# Substitutions in an antibody Fv against a plasmid stabilization protein

The target was a plasmid stabilization protein from Methanobacteriaceae, possibly a single domain of it. Its binding site lay mostly on strands and loops, mixing hydrophobic side chains with charges of both signs.

Target sequence: MNYKLFEHDKAKKFFKKHEKNKKLLLRINKEYKNILKNPFNSAYKELNSVKCPKCHRARVGNYRIIFYISERKGFIEIIDIIPRKDDYKLF

Starting Fv: VH: QVQLVQSGAEVKKPGASVKVSCKGSGYTFKDSEMHWVRQAPGQRLEWIGEIYIQYDITKYNQKFKGRVTLTVDISASTAYMELSSLRSEDTAVYYCARVHLYSDEEIWGQGTLVTVSS VL: DVVMTQSPLSLPVTPGEPASISCRSSQSLLRKTGSNELNWYLQKPGQSPQLLIYGASNRFSGVPDRFSGSGSGTDFTLKISRVEAEDVGVYYCMQSTYDPPTFGQGTKVEIK

Backbone model:
């Protein structure tokens, strides 16, 4: 099934905040494509968070992409992009 | 305080339409789904459809064959379910439920009895 | 549609005793992520349904730990370790792995 990708406002704000860091944004976009190709890759571990118990994470350098997979509805939601050190701020 | 308050009971004739409202308080609809479920007398619960207004995603149970329309008025914090071409078998209590996809938030309205009779 | 079959349909209990409710699906509910999209609800008399268990085994916020869910694939169980008077009502399982989401017939739990 081909998944549609949706971005939460928090992820959009990340892109705006880092708009001058083209290298970082290209790496994030490449990982978006990897997630869409195989969202069930075992490297995308569950977050085990009270705020997002069904969420998964993908690592990009010093950041993590937090996303949710809706298999029934056929979409992936990019919820947030956070520094690796901020595990407890949002999740 | 979290609450979903539905409109009052309705009595309709076959062929008419009904529009049930579901008003939220203390929440926005942008980060959640609104589901609609019904329960005919003595029958199991039956899913009607869902709307995720943030991404303009609406899904319907195909059993209703295009007779159902789900909408949200964000400024009024109110969701609506309209069911057209009513039949006697549509007699049921209709529930709204606010569900957050990836957290453990779920709130149900009190239910709205819709009676379809000649 | 995925058919959800509950057993028993009626379950009279004595307060303080355990209760167990079975739910079987016509198709495996196991997602590719390793979770099962299987919920348990309680509908108390005159009330709307309330979520007890999600993802087959996770207690919803505020649900007492006397409620537990287990199972995977096609066979699921809800257990109440010590039934209390407030636990009476109709229990439903629901799957949301497949369109449309579907409910079981219900199990009426009542004090005998």
């Amino acid at each position: 099934m081909n998944y549609k990708l949706f971005e939460h406002d928090k992820a959009k704000k990340f892109f705006k905040k880092h708009e001058k860091n083209k290298k970082l944004l290209l790496r994030i976009n490449k990982e978006y494509k990897n997630i869409l190709k195989n969202p069930f890759n075992s490297a995308y571990k569950e977050l085990n968070s009270v705020k997002c118990p069904k969420c998964h994470r993908a690592r990009v350098g010093n950041y993590r992409i937090i996303f949710y997979i809706s298999e029934r509805k056929g979409f992936i939601e990019i919820i947030d992009i956070i520094p690796r050190k901020d595990d407890y701020k949002l999740f | 305080q979290v609450q979903l308050v539905q409109s009052g009971a309705e009595v309709k004739k076959p062929g008419a339409s009904v529009k049930v409202s579901c008003k939220g308080s203390g929440y926005t609809f942008k980060d959640s789904e609104m589901h609609w479920v019904r329960q005919a007398p003595g029958q199991r619960l039956e899913w009607i459809g869902e709307i995720y207004i943030q991404y303009d995603i609406t899904k319907y149970n195909q059993k209703f064959k295009g007779r159902v329309t789900l909408t949200v008025d964000i400024s009024a914090s109110t969701a609506y379910m309209e069911l057209s071409s009513l039949r006697s078998e549509d007699t049921a209590v209709y529930y709204c439920a606010r569900v957050h996809l990836y957290s453990d938030e779920e709130i149900w309205g009190q239910g709205t009895l819709v009676t379809v009779s000649s | 549609d995925v058919v959800m079959t509950q057993s028993p349909l009626s379950l009279p209990v004595t307060p303080g005793e355990p209760a167990s409710i079975s739910c079987r699906s016509s198709q495996s509910l196991l997602r590719k992520t390793g979770s099962n999209e299987l919920n348990w609800y309680l509908q108390k008399p005159g009330q709307s349904p309330q979520l007890l268990i999600y993802g087959a085994s996770n207690r919803f916020s505020g649900v007492p730990d006397r409620f537990s869910g287990s199972g995977s694939g096609t066979d699921f169980t809800l257990k109440i370790s010590r039934v209390e008077a407030e636990d009476v009502g109709v229990y439903y399982c629901m799957q949301s792995t497949y369109d449309p989401p579907t409910f079981g017939q219900g199990t009426k739990v009542e004090i005998k």

All structures and outcomes here were computed, and none was measured. Numbering runs sequentially along each chain. Each step modified the working design, meaning the best variant so far.

## Step 1: light-chain p.Tyr98Phe/p.Pro101Ala

Against this pair, the starting design was predicted to remain the better binder. In CDR-L3, Pro101 had rested against target Arg72, which Tyr98 only grazed. The variant could not be placed reliably, so its contacts offered no explanation, and it was dropped.

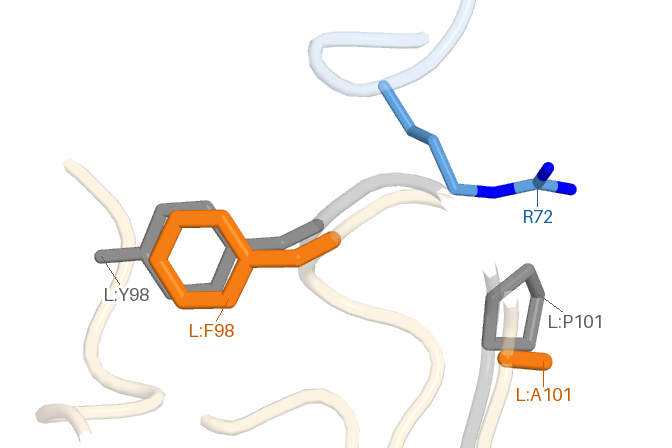
Light-chain p.Tyr98Phe/p.Pro101Ala beside target Arg72, with old side chains gray, new ones orange and target residues blue. Each close-up shows one of several predicted models, with close polar atoms joined by dashes; the description keeps to bonds found in a majority of the models.

## Step 2: heavy-chain p.Tyr102Trp / light-chain p.Tyr98His

These substitutions came out ahead in the prediction and were carried forward. In CDR-H3, Trp102 kept tyrosine's contacts with target Cys52, Cys55, Tyr68 and Ile79 and added a hydrogen bond to target Glu77. Light-chain His98 still only brushed target Arg72. The larger ring plausibly covered the hydrophobic patch better, although neither substitution was tested alone.

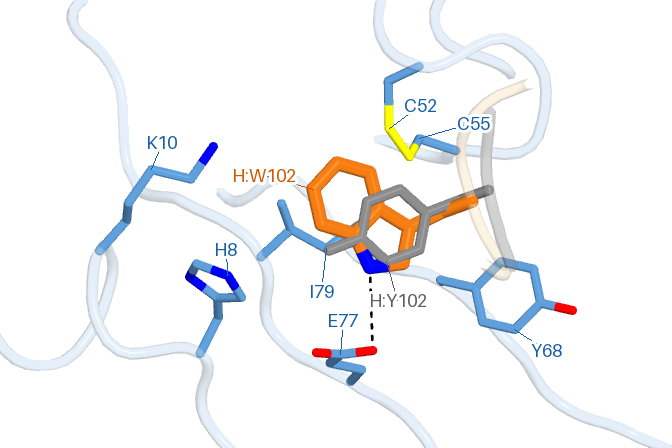
Heavy-chain p.Tyr102Trp among target Cys52, Cys55, Tyr68, Glu77 and Ile79.

## Step 3: light-chain p.Arg31Leu

Predicted binding went up with this substitution, which was kept. In CDR-L1, Arg31 had formed a salt bridge with target Glu71 and a hydrogen bond to the backbone of target Ile69. Leucine simply lay against Glu71. Elsewhere, heavy-chain Gln54 gained a hydrogen bond to target Asp9, and heavy-chain Asp104 a salt bridge to target Lys54, suggesting that the Fv had settled differently.

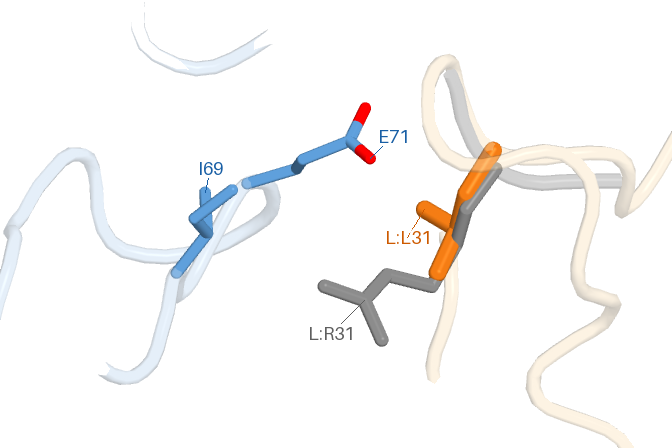
Light-chain p.Arg31Leu beside target Ile69 and Glu71.

## Step 4: heavy-chain p.Trp102Glu / light-chain p.Thr97Trp

The working design was predicted to bind far better than this variant, and it stayed. Heavy-chain Trp102 had covered the hydrophobic patch, while light-chain Thr97 scarcely reached target Arg72. No dependable structure emerged. A carboxylate would probably suit that patch poorly, especially near target Glu77, but the added light-chain bulk may also have mattered.

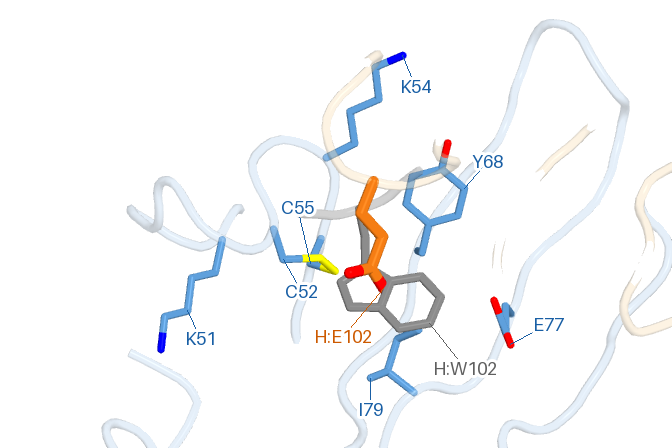
Heavy-chain p.Trp102Glu among target Cys52, Cys55, Tyr68, Glu77 and Ile79.

## Step 5: heavy-chain p.Glu33Gln / light-chain p.Leu31Tyr

This pair came out far behind in the prediction and was discarded. Heavy-chain Glu33, in CDR-H1, had formed a salt bridge with target Lys73, which neutral glutamine cannot do. Tyrosine might also have crowded target Glu71, where leucine had fitted. The variant's placement was too uncertain to support either explanation.

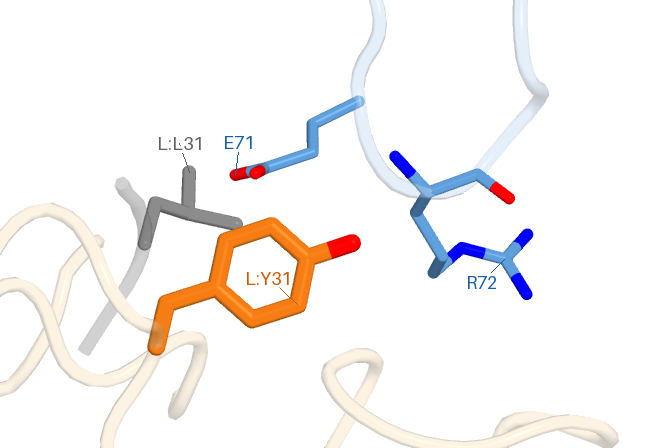
Light-chain p.Leu31Tyr beside target Glu71 and Arg72.

## Step 6: heavy-chain p.Asp104Trp / light-chain p.Thr97Tyr

Computed binding stayed about level, so neither substitution was kept. Heavy-chain Trp104 gave up the salt bridge to target Lys54 and leaned on both that lysine and target Pro53. Light-chain Tyr97 reached target Glu71 with packing and a hydrogen bond. Gains and losses may have cancelled.

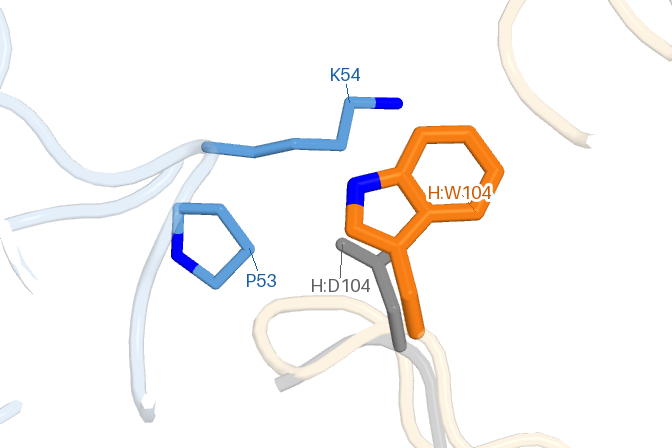
Heavy-chain p.Asp104Trp beside target Pro53 and Lys54.

## Step 7: heavy-chain p.Trp102Tyr / light-chain p.His98Tyr

Against this double reversion, the working design remained the better predicted binder. Heavy-chain Tyr102 still covered the hydrophobic patch but no longer reached target His8, and heavy-chain Asp104 lost hold of target Lys54. Light-chain position 98 stayed marginal to target Arg72. This agreed with step 2, again without separating the two positions.

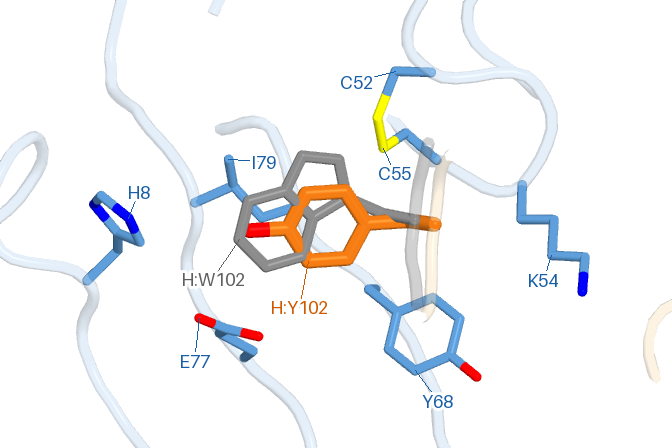
Heavy-chain p.Trp102Tyr among target His8, Cys52, Cys55, Tyr68, Glu77 and Ile79.

## Step 8: heavy-chain p.Gln54Arg / light-chain p.Thr33Ser

This pair was computed to be roughly level with the working design and was set aside. In CDR-H2, Arg54 replaced a hydrogen bond to target Asp9 with a salt bridge and also engaged target His8. Light-chain Ser33 added a hydrogen bond to target Glu71 but lost target His56. Heavy-chain Lys30 meanwhile lost its bridge to Asp9, so the arginine may merely have taken over an existing role.

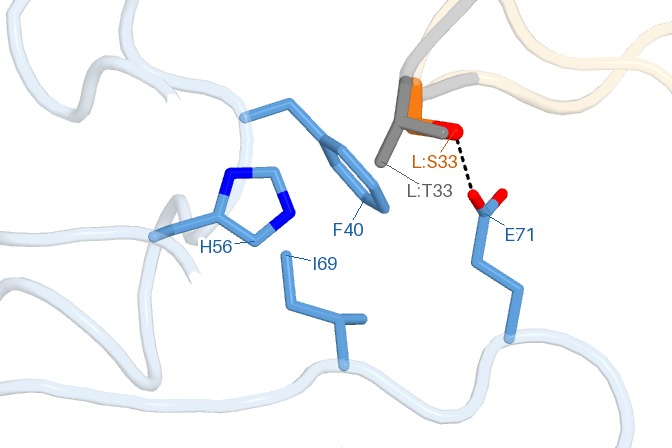
Light-chain p.Thr33Ser among target Phe40, His56, Ile69 and Glu71.

## Step 9: light-chain p.Leu31Ile/p.Lys32Arg

Modelled binding went down, and the pair was dropped. Both CDR-L1 positions kept their target partners: Glu71 for Ile31, and Phe40 and Glu71 for Arg32. Local contacts therefore did not explain the decline. Heavy-chain Asp104 did lose its bridge to target Lys54, perhaps reflecting a wider shift.

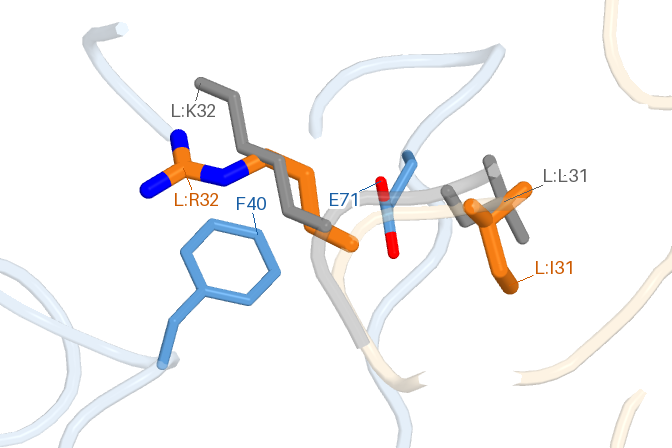
Light-chain p.Leu31Ile/p.Lys32Arg beside target Phe40 and Glu71.

## Step 10: heavy-chain p.Tyr52Asn

This variant was predicted to roughly match the working design and was not adopted. In CDR-H2, Tyr52 had lain against target Phe75 and Glu77, hydrogen-bonding to the latter, whereas asparagine made no lasting contact. Heavy-chain Trp102 picked up a hydrogen bond to Glu77, and light-chain Tyr54 reached target Pro53, which may have compensated.

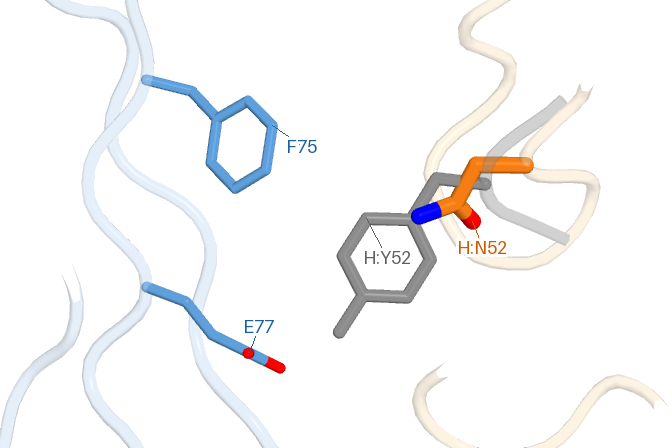
Heavy-chain p.Tyr52Asn beside target Phe75 and Glu77.

## Step 11: heavy-chain p.Tyr55Trp

This substitution finished behind the working design in the prediction and was discarded. Tryptophan preserved this CDR-H2 position's packing against target Phe6, Glu7 and Glu77, but lost tyrosine's hydrogen bonds to the target backbone at Glu7 and His8. Heavy-chain Lys30, Asp31 and Gln54 also lost polar contacts with target His8 or Asp9. Here a well-placed hydroxyl seemed more useful than a larger ring.

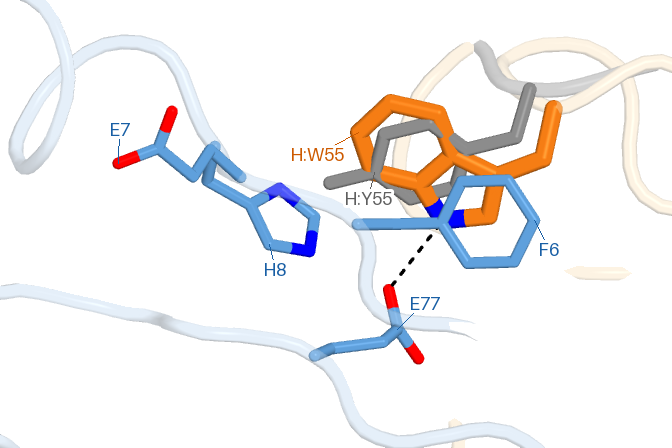
Heavy-chain p.Tyr55Trp among target Phe6, Glu7, His8 and Glu77.

## Step 12: heavy-chain p.Asp104Ala/p.Glu106Gln

Predicted binding rose, and both CDR-H3 substitutions entered the working design. Ala104 surrendered the salt bridge to target Lys54 and only skimmed that loop, while position 106 had no stable target contact before or after. The contacts did not explain the gain. Removing negative charge may have lowered the cost of shedding water on binding, but neither substitution could be credited alone.

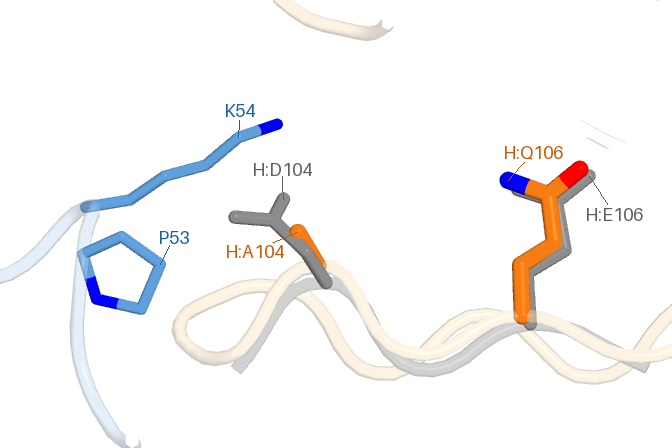
Heavy-chain p.Asp104Ala/p.Glu106Gln with target Pro53 and Lys54.

## Step 13: heavy-chain p.Lys30Arg

With arginine here, the working design was about matched in predicted binding, so lysine stayed. Either side chain at this CDR-H1 position formed a salt bridge with target Asp9, as might be expected when the positive charge is preserved.

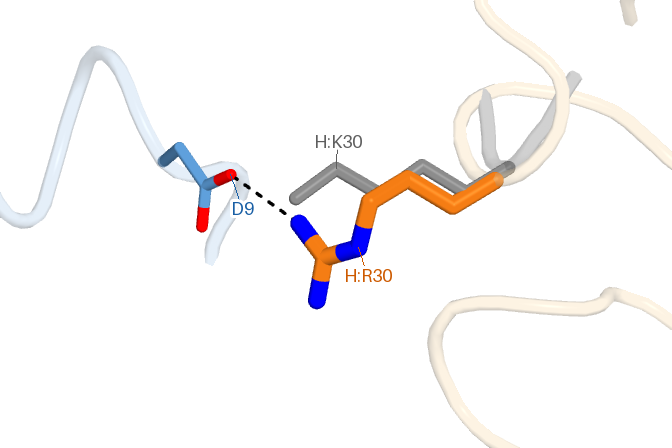
Heavy-chain p.Lys30Arg beside target Asp9.

## Step 14: heavy-chain p.Lys30Glu

The charge reversal came out about level in the prediction and was not kept. Glutamate lost the bridge to target Asp9 and found no regular partner. Together with step 13, this suggested that the bridge contributed little, as is common when water competes for the charges.

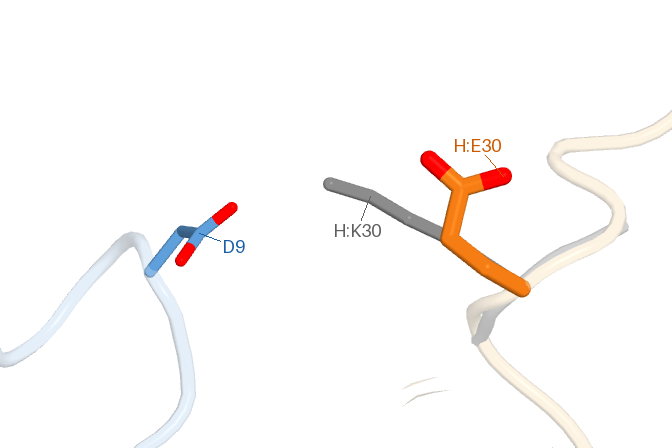
Heavy-chain p.Lys30Glu with target Asp9.

## Step 15: heavy-chain p.Leu101Pro/p.Ala104Ser

Computed binding hardly moved, leaving the working design unchanged. In CDR-H3, Pro101 retained leucine's contact with target Tyr68 but lost target Phe75, and Ser104 only grazed target Pro53. Heavy-chain Trp102 gained a hydrogen bond to target Glu77, possibly offsetting the lost packing.

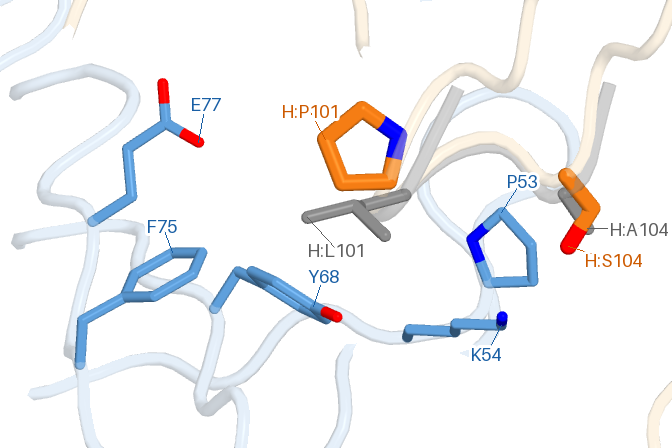
Heavy-chain p.Leu101Pro/p.Ala104Ser among target Pro53, Lys54, Tyr68, Phe75 and Glu77.

## Step 16: heavy-chain p.Leu101Phe/p.Trp102Tyr

Against this pair, the working design was by far the better predicted binder and was retained. Phe101 left leucine's place at target Tyr68 and Phe75 for target His8, Glu77 and Ile79. Tyr102 stayed on the hydrophobic patch but lost a backbone hydrogen bond to target Lys54. Phenylalanine may have been too bulky for leucine's niche, although its effect could not be separated from the loss of tryptophan.

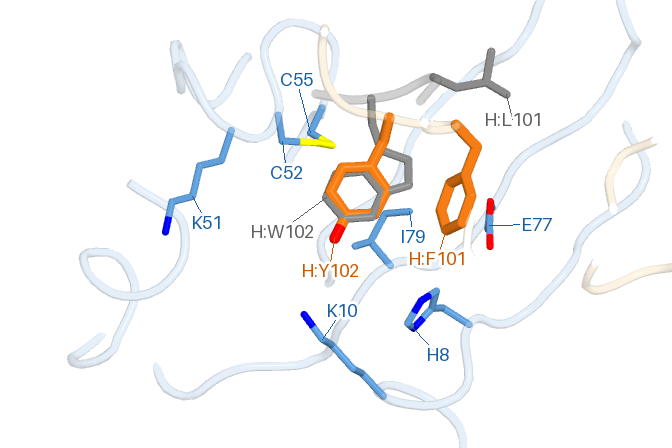
Heavy-chain p.Leu101Phe/p.Trp102Tyr among target His8, Cys52, Cys55, Glu77 and Ile79.

## The final design

The best design came from step 12 and was predicted to bind far better than the start, with a confidently modelled interface. It carried heavy-chain p.Tyr102Trp/p.Asp104Ala/p.Glu106Gln and light-chain p.Arg31Leu/p.Tyr98His.

Final Fv: VH: QVQLVQSGAEVKKPGASVKVSCKGSGYTFKDSEMHWVRQAPGQRLEWIGEIYIQYDITKYNQKFKGRVTLTVDISASTAYMELSSLRSEDTAVYYCARVHLWSAEQIWGQGTLVTVSS VL: DVVMTQSPLSLPVTPGEPASISCRSSQSLLLKTGSNELNWYLQKPGQSPQLLIYGASNRFSGVPDRFSGSGSGTDFTLKISRVEAEDVGVYYCMQSTHDPPTFGQGTKVEIK

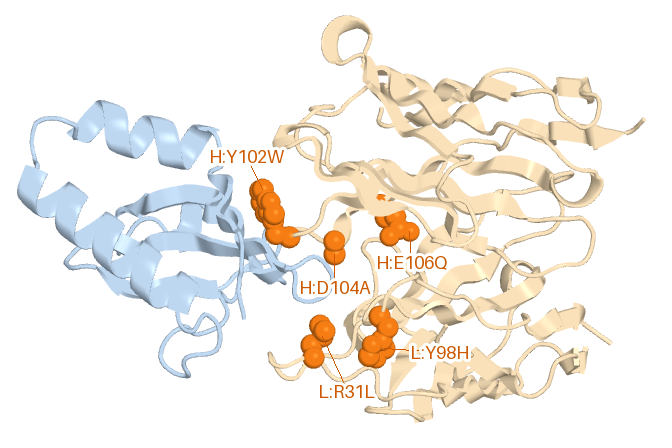
The whole final complex, with the target pale blue, the binder pale orange and side chains that differ from the start as orange spheres.

## What this target wanted from a binder

The predictions favored a hydrophobic CDR-H3, with heavy-chain Trp102 over target Cys52, Cys55, Tyr68 and Ile79, and an aliphatic residue at heavy-chain 101 against target Tyr68. They also favored heavy-chain Tyr55, hydrogen-bonded to the target backbone, and leucine over arginine at light-chain 31. Neutral residues at heavy-chain 104 and 106 were preferred as a pair.

In the final model, acidic side chains met target Arg72 and Lys73 through heavy-chain Glu33 and Glu50 and light-chain Asp99, while light-chain Glu37 met target Lys54. None was tested alone. Heavy-chain positions 30 and 52 tolerated losing their contacts.

The predictions disfavored tryptophan at heavy-chain 55. They also disfavored paired changes that replaced heavy-chain Trp102, neutralized heavy-chain Glu33, enlarged heavy-chain Leu101, or replaced light-chain Leu31 or Pro101, although the partner substitution may have shared the blame each time.